Design review of a minibinder against a Gallaecimonas porin

The target was a porin from Gallaecimonas.

Target sequence: MKKAFVSLAILAAFSAPSFAADSFQHEVTAGYSDHTKQDNADNWGLGYRYYLESQSNAQHAYDLIPFLNHASWVQGAYLNTDFADSYSLGGRFVTQSDWVLEANYSRIDPDYGSSDDVWSVGLGKYLAQGTLLRVSYENSDFADTFGLALDHLIPVDGSEGLLLKAGIENVDYDQGDDVWVYSLGGDYFFTRAWSVGAETSWDDESEDFGWGLNTSYWFNNQANVKITYSDAEDVKGYEWGIQGTLRF

Starting binder sequence: MIEGLKPVYLVLVKHRASLGSPKIVPAYRDEDGELFVDFLGKKYYLSKISEKKAIAEDKKLQVLQAFLVEED

In silico complex, binder last:
């Protein structure tokens, strides 16, 4: 059933008619992930994003369009796991002066016990069309997290560019010491339609590295498939995922 | 699930180095009454703090929440 749902989302992406779409304002995403070494770790999800203004398909790698257009949006998502459901609602608002305001709310509804909430807010500034600096704060029942993040598109001849992503987080746990997390990643856009990416992180509590890889492919300006892989030091097995996106 | 054992809690856990999302796994008691989870091929012992909180003895495993399993 769960694998059939992901297969249906992929088939819908391949079956979507090739519209002469100049723009889009909606995104629907469906995905599935699992871990090779952990039973009952699979999940599937659905997401919907609405862009406050229509997004032109005329320029840029398809995955970069909302970022480079400084798009404002709202989104909702649902995630099903073996032991819980999760719901989220969030948005990004970008002012005419390129200030960025973000908020997100999530609820975890376990099969047993009571629900828990997580919320976050963010403030950012586009320093250039392809450069965004953000600070954030997240509150949960177990920790306060403060973040600093940079997204920076580097032009590379013969491609659609290299998106550099870097971050620092301080996780201030209710119980225990603060943890500092450092992350670095990049997505290389071979064409408007195709990218591969890698990311890594390190934290001062575990002192282990984590890493991930992804590839993303747009069959046209409306339909996408993305495949992900993640792993870490001192962890058995790896996590993989697949998702499909439709824009319209 | 470990065959032949009944879970006492479901716990939301994450290995600190992992880039993936936290996972909910069952927690069990061993022969000595000690609480543990089997996560990613390793056994982690837990200390209960309250109805909704537990701490792993190995600090590489973060326990984010604990949920009591109802008998019915």
């Amino acid at each position: 059933m769960k694998k059939a749902f992901v297969s249906l989302a992929i088939l819908a992406a391949f079956s979507a008619p090739s519209f002469a779409a100049d723009s889009f304002q909606h995104e629907v995403t469906a995905g599935y992930s699992d871990h090779t070494k952990q039973d009952n770790a699979d999940n599937w999800g659905l997401g919907y994003r609405y862009y406050l203004e229509s997004q032109s398909n005329a320029q840029h790698a398809y995955d970069l369009i909302p970022f480079l257009n400084h798009a404002s949006w709202v989104q909702g998502a649902y995630l099903n796991t073996d032991f819980a459901d999760s719901y989220s609602l969030g948005g990004r608002f970008v002012t005419q002066s390129d200030w960025v305001l973000e908020a997100n709310y999530s609820r975890i509804d376990p099969d047993y016990g009571s629900s828990d909430d997580v919320w976050s807010v963010g403030l950012g500034k586009y320093l250039a069309q392809g450069t965004l600096l953000r600070v954030s704060y997240e509150n949960s029942d177990f920790a306060d997290t403060f973040g600093l993040a940079l997204d920076h598109l580097i032009p590379v001849d013969g491609s659609e560019g290299l998106l550099l992503k870097a971050g620092i987080e301080n996780v201030d746990y209710d119980q225990g010491d603060d943890v500092w997390v450092y992350s670095l990643g990049g997505d290389y856009f071979f064409t408007r339609a195709w990218s591969v990416g890698a990311e890594t992180s390190w934290d001062d509590e575990s002192e282990d590295f984590g890493w991930g890889l992804n590839t993303s492919y747009w069959f046209n300006n409306q339909a996408n498939v993305k495949i992900t892989y993640s792993d870490a030091e001192d962890v058995k097995g790896y996590e993989w995922g697949i998702q499909g996106t439709l824009r319209f | 699930m470990i065959e032949g054992l009944k879970p006492v809690y479901l716990v939301l856990v994450k290995h600190r180095a992992s880039l993936g999302s936290p996972k909910i796994v069952p927690a069990y008691r061993d022969e000595d009454g000690e609480l543990f989870v089997d996560f990613l091929g390793k056994k982690y012992y837990l200390s209960k703090i309250s109805e909704k909180k537990a701490i792993a003895e190995d600090k590489k495993l973060q326990v984010l929440q604990a949920f009591l399993v109802e008998e019915d």

All structures and binding effects described here, however plausible, were computed rather than measured.

Step 1. Ile24Phe+Asp38Leu was tried on the starting design, the first template. The predicted verdict was an equivalent binder. In binder strand 2, Ile24 had rested against target Phe83, and the larger Phe24 also reached Ala84 and Ile108. Binder position 38, in strand 3, only grazed target Gln38 as either residue. The wider nonpolar contact brought no evident benefit, and neither mutation was kept.

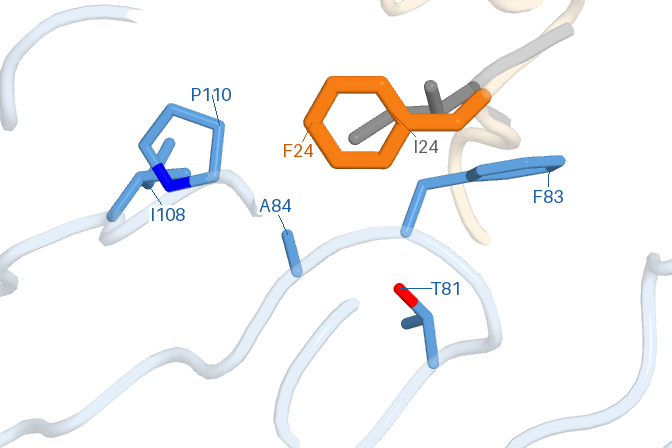
Ile24Phe, with the old side chain in gray, the new one in orange, and target residues including Phe83, Ala84 and Ile108 in blue. Only one of the repeated predictions is pictured each time, with dashes for its possible hydrogen bonds; some don't hold up in repeat predictions, and the text doesn't count them.

Step 2. In predicted binding, the Ala17Glu variant was impaired. Ala17, in a binder loop, had sat against target Asp208. The variant could not be placed reliably on the target, so its contacts were unknown, but a longer, negative side chain plausibly suffered both crowding and repulsion beside that aspartate. Ala17 stayed.

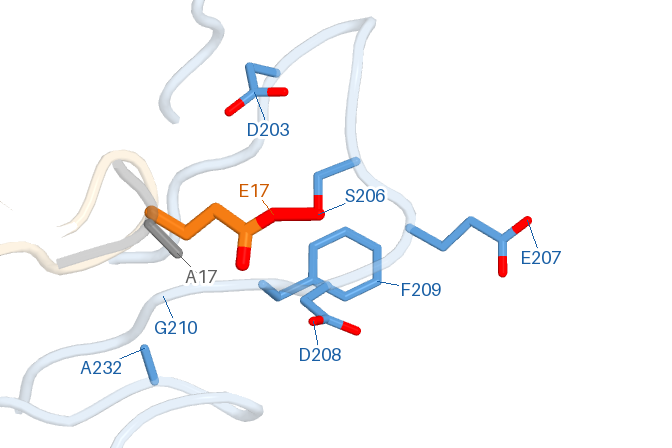
Ala17Glu, with target Asp203, Asp208, Phe209 and Gly210.

Step 3. Relative to the template, Ile24Phe+Lys53Arg gave a binder predicted to be about equivalent. Phe24 again spread across target Phe83, Ala84 and Ile108. In binder strand 5, Lys53 had only skimmed target Asp141 and Asp174, whereas Arg53 met Phe142 and formed a salt bridge with Asp174. Contacts lost elsewhere, with target Tyr112, Tyr173 and Val235, may have offset these gains. The template stood.

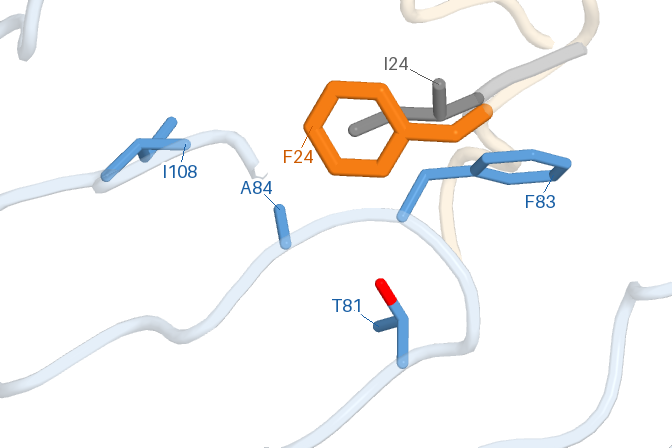
Ile24Phe, with target Thr81, Phe83, Ala84 and Ile108.

Step 4. With Arg16Thr+Ala17Leu, the binder was expected to bind far less tightly. Its loop residue Arg16 had hydrogen-bonded to target Tyr173 and lain against Glu205, while Ala17 touched target Asp208. No dependable model of the complex emerged. Threonine probably lacked arginine's reach, and leucine may have been too bulky, but their effects could not be separated. Both were discarded.

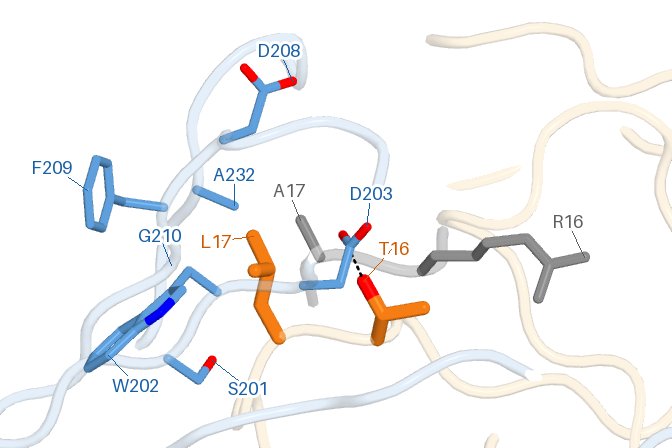
Arg16Thr+Ala17Leu, with target Ser201, Trp202, Asp203 and Asp208.

Step 5. For Leu40Tyr+Gln65Ser, the computed verdict was an improved binder. In a binder loop, Leu40 had touched target His35 and Val235 and made a backbone hydrogen bond to Gln38. Tyr40 preserved these, leaned against target Gln38 and added a hydrogen bond between its backbone and that of target Lys236. In binder strand 6, Ser65 kept the glutamine's hydrogen bond to target Asp116 with less packing. The ring's broader coverage was a plausible cause, although neither mutation was tried alone. Both entered the template.

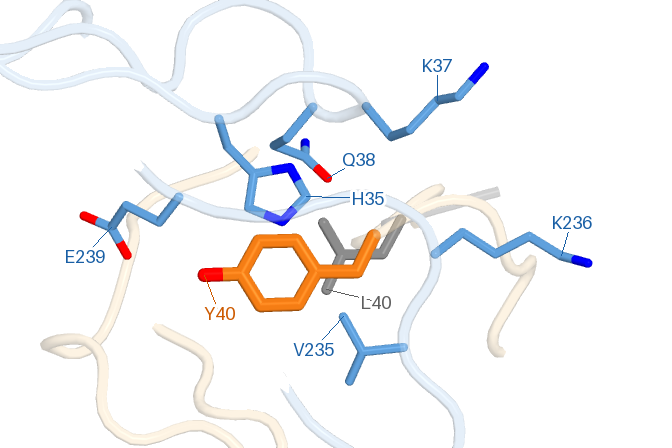
Leu40Tyr, with target His35, Gln38, Val235 and Lys236.

Step 6. Binding-wise, the Gly41Glu+Leu64Gln variant was predicted to be improved. The binder's loop residue Gly41 had scarcely reached target Lys37 and Lys236; Glu41 lay against both and formed a salt bridge with Lys37. In binder strand 6, Leu64 had contacted target Phe142 and Tyr173. Gln64 retained only Phe142, while binder Arg16 gained a hydrogen bond to target Tyr173 and binder Lys53 paired with target Asp174. An acid beside two lysines made chemical sense, but the credit belonged to the pair, which joined the template.

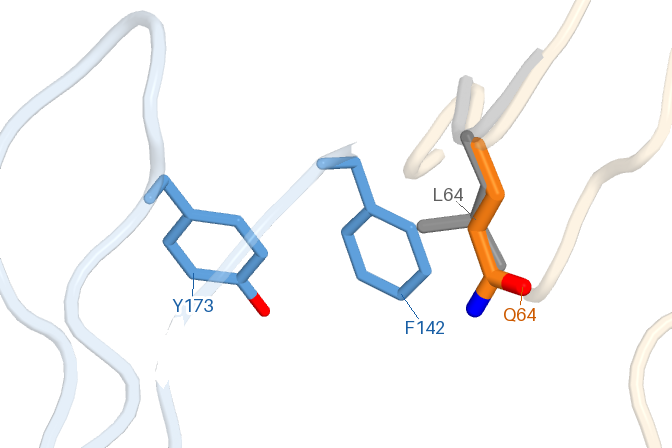
Leu64Gln, with target Phe142 and Tyr173.

Step 7. Compared with the template, Ala17Gly made the design a poorer binder in the prediction. Removing the methyl group traded the contact with target Asp208 for a backbone-to-backbone hydrogen bond with target Gly210. Lost packing and a more flexible binder loop may have outweighed that bond. Alanine was retained.

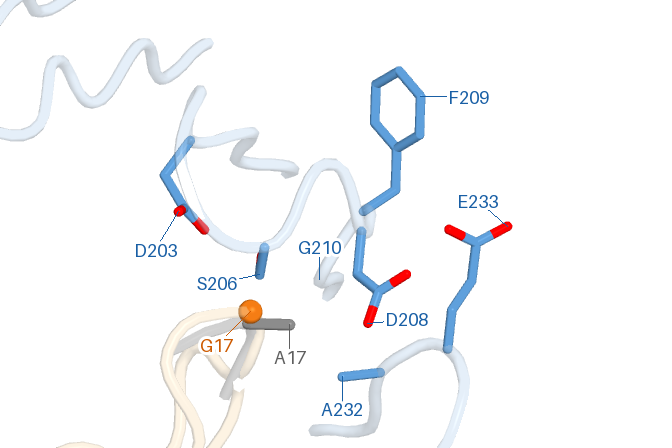
Ala17Gly, with target Asp208, Phe209 and Gly210.

Step 8. With Ser21Tyr, the binder was expected to hold the target less tightly. Serine and tyrosine alike made only glancing contact with target Glu239 from this binder loop, and binder Arg16 gained a contact with target Ser206. The contacts did not explain the decline, and the mutation was dropped.

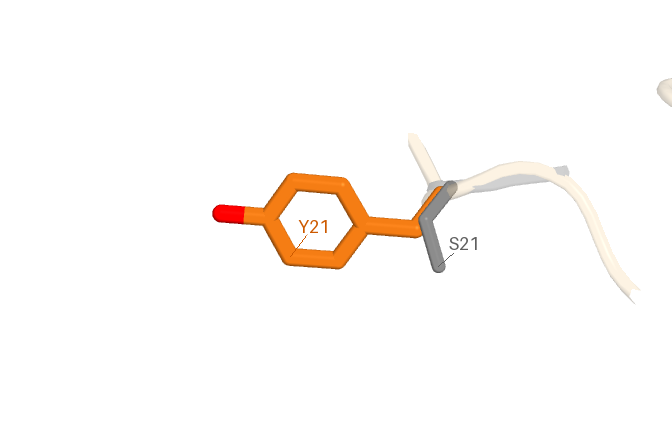
Ser21Tyr, with no target residue near enough to be drawn.

Step 9. The Gly20Ala+Ile49Val variant received a predicted verdict of roughly equivalent binding. In the binder loop, Gly20 had just brushed target Ser230 and Glu239, and Ala20 settled against Glu239. Binder position 49, in strand 4, had no lasting target contact before or after. The salt bridge from binder Lys53 to target Asp174 disappeared. Neither mutation was carried forward.

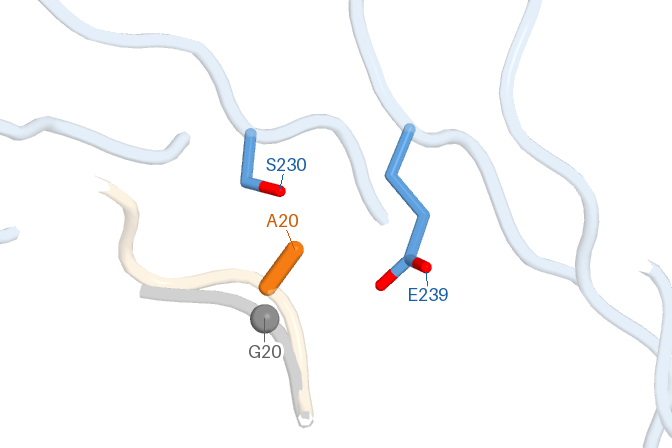
Gly20Ala, with target Ser230 and Glu239.

Step 10. For His15Trp+Leu19Val, modelled binding was impaired. In binder strand 1, Trp15 kept the histidine's contact with target Val235, reached Asp234 and hydrogen-bonded to Asp208. In the binder loop, Val19 kept the leucine's contacts with target Glu199 and Trp211 but exchanged Gly210 for Thr200, Ser201 and Ser230. Meanwhile, binder Lys60 lost its salt bridge to target Asp208, and binder Arg16 left target Glu205. The new contacts may have displaced more useful ones, and the pair was rejected.

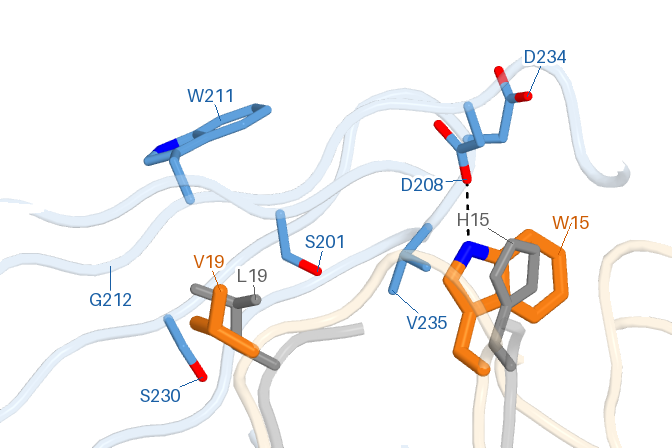
His15Trp+Leu19Val, with target Asp208, Trp211, Asp234 and Val235.

Step 11. Relative to the template, Ile49Val alone yielded a binder computed to be about equivalent. Neither side chain engaged the target consistently from binder strand 4, so trimming one methyl group apparently mattered little. The template kept Ile49.

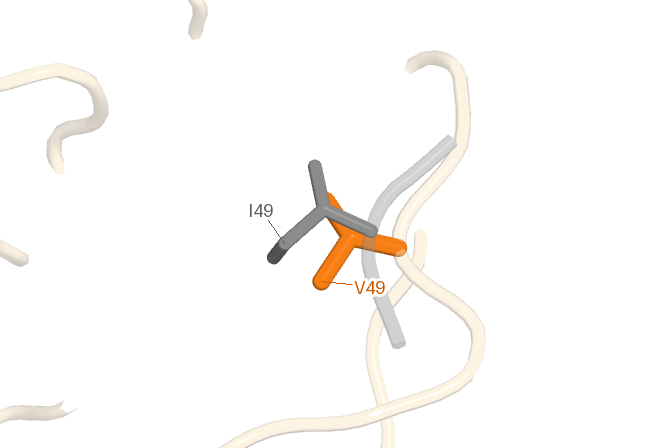
Ile49Val, with no target residue within drawing distance.

Step 12. With Gly20Ala+Ile24Phe, weaker binding was expected. Ala20 again met target Glu239, and Phe24 extended from target Phe83 to Ala84, Ile108 and Pro110, but binder Lys52 lost its hydrogen bond to the backbone of target Ser114. Each mutation had appeared in a neutral pair, Ile24Phe on an earlier template, so the cost probably depended on their combination or surroundings. Neither was adopted.

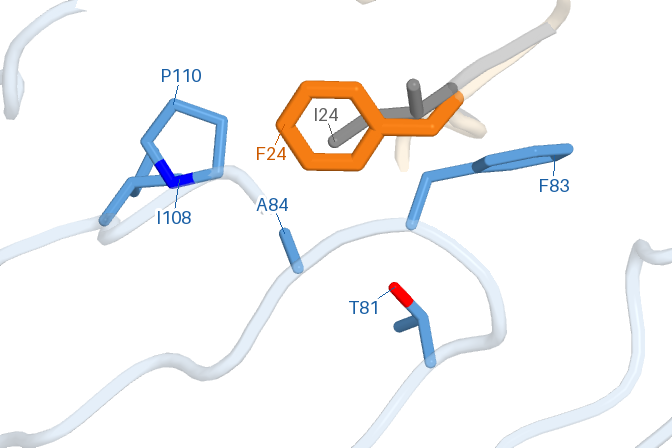
Ile24Phe, with target Phe83, Ala84, Ile108 and Pro110.

Step 13. For Ile24Ala+Lys53His, the modelled verdict was an impaired binder. Ala24 hardly reached target Phe83, on which isoleucine had rested. His53 gave up the lysine's salt bridge with target Asp174 for contact with Phe142 and a hydrogen bond to the backbone of Asp141. Either the reduced nonpolar contact or the missing charge pair could have been responsible. The template was left as it was.

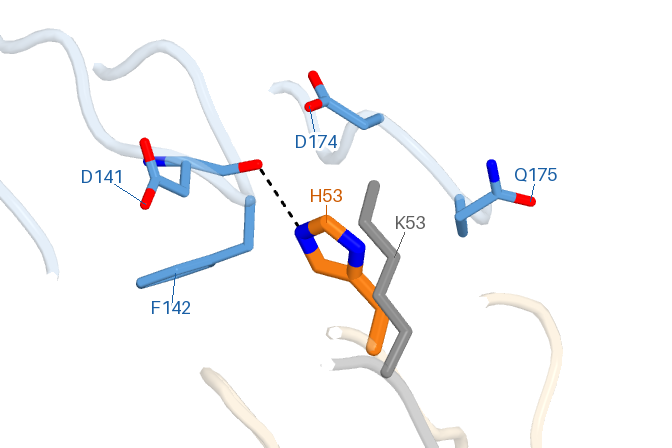
Lys53His, with target Asp141, Phe142, Asp174 and Gln175.

Step 14. In predicted binding, the Ala17Leu+Gln64Met variant was severely impaired. Leu17 reached beyond target Asp208 to Ser201, Trp202, Asp203 and Phe209, while Met64, like glutamine, touched target Phe142. Binder Arg16 lost its packing against target Tyr173, binder Lys59 left target Glu205, and binder Asp58 came close to the like-charged target Asp234. Bulk at position 17 may have shifted the binder, consistent with steps 2 and 4, although leucine was never tried alone. Both mutations were set aside.

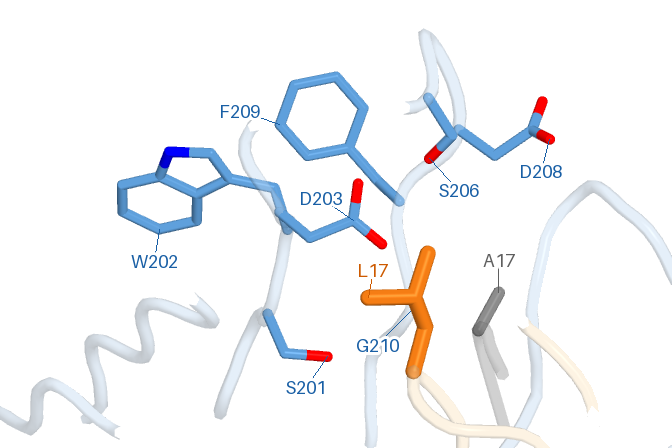
Ala17Leu, with target Ser201, Trp202, Asp203, Asp208 and Phe209.

Step 15. Against the template, Glu70Val produced a binder of about the same predicted strength. The binder's loop residue Glu70 had touched target Tyr112, whereas Val70 found no regular partner. That contact therefore seemed dispensable, but the mutation offered no advantage and was not kept.

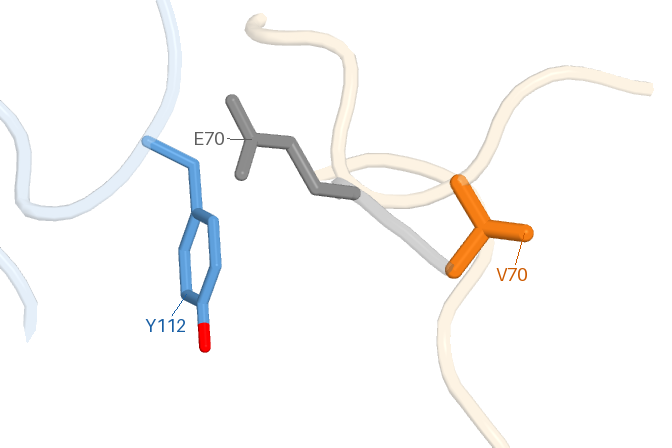
Glu70Val, with target Tyr112.

Step 16. With Glu41Arg+Lys52Pro, both in binder loops, the design was expected to bind less tightly. Arg41 still lay against target Lys37 and Lys236, but a positive charge now replaced the salt bridge to Lys37. Lys52 had hydrogen-bonded to target Ser114 and Ser115 and paired with Asp116; proline, lacking both charge and a hydrogen-bond donor, kept none of this. Either loss could have hurt, and the pair was discarded.

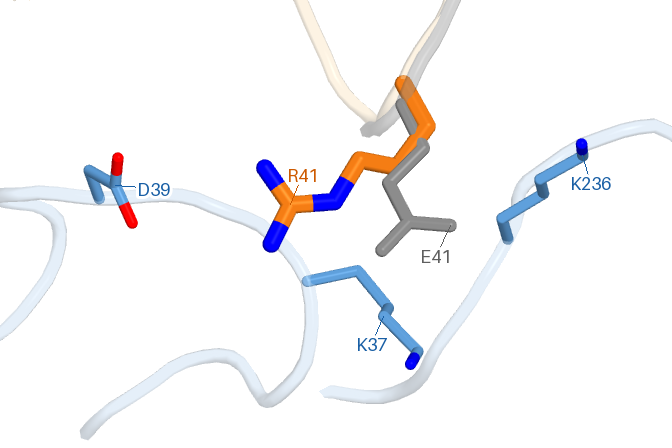
Glu41Arg, with target Lys37, Asp39 and Lys236.

Step 17. For Gln62Glu, the predicted verdict was an improved binder. In binder strand 6, Glu62 preserved the glutamine's packing and hydrogen bond with target Tyr173 and also reached Phe142. Binder Met1 gained contact with target Phe83, as it had in several variants that did not improve. The gain belonged to this single mutation, perhaps because a carboxylate accepts a stronger hydrogen bond from tyrosine than an amide does. It entered the template.

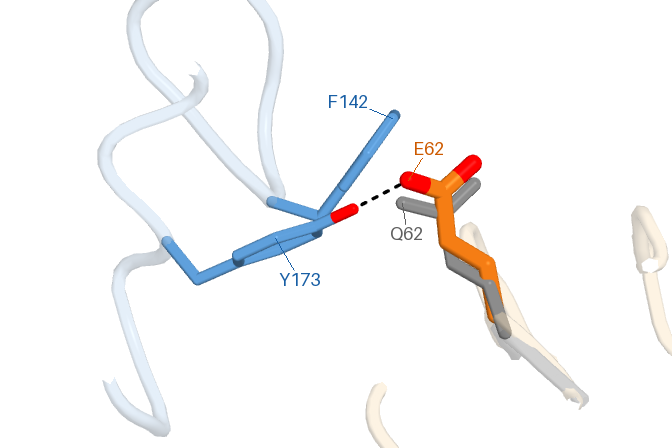
Gln62Glu, with target Phe142 and Tyr173.

The best design overall carried Leu40Tyr+Gly41Glu+Gln62Glu+Leu64Gln+Gln65Ser. It was predicted to bind far better than the starting design, and its interface was modelled with confidence.

Final binder sequence: MIEGLKPVYLVLVKHRASLGSPKIVPAYRDEDGELFVDFYEKKYYLSKISEKKAIAEDKKLEVQSAFLVEED

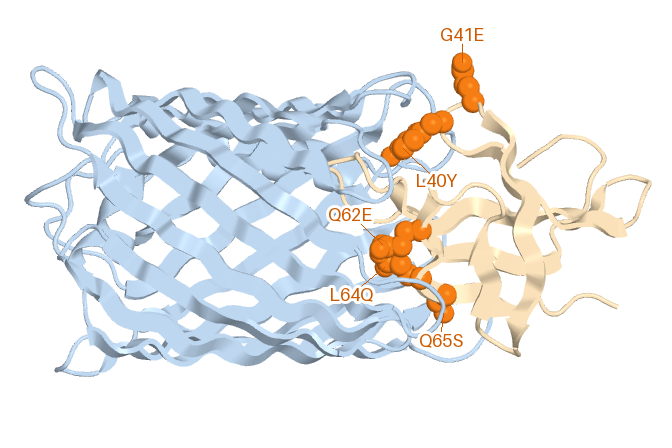
The whole final complex, with the target in pale blue, the binder in pale orange and the side chains that differ from the start as orange spheres.

The predictions favored charges matched to each local patch of the porin. Binder Glu41 faced target Lys37, while binder lysines met target acids: Lys23 with Glu239, Lys52 with Asp116, Lys53 with Asp174, and Lys60 with Asp208 and Asp234. Around target Phe142 and Tyr173, they favored long polar binder side chains, namely Arg16, Gln64 and, on the clearest evidence, Glu62. They also favored an aromatic residue at binder position 40, against target His35, Gln38 and Val235, together with a small hydrogen-bonding residue at 65 beside target Asp116. Support for positions 40, 41, 64 and 65 came only from paired mutations, and Lys23 and Lys60 were never varied.

Elsewhere, the predictions favored preserving the binder's existing fit: alanine at 17, serine at 21, His15 with Leu19, and a medium-sized nonpolar residue at 24 against target Phe83, where phenylalanine brought no gain. The changes to avoid were enlarging or removing the side chain of binder Ala17, placing tyrosine at 21, and combinations that gave up the charged residues at 16, 41, 52 or 53. Added contacts alone were a poor guide to predicted affinity, especially when established ones were lost in exchange.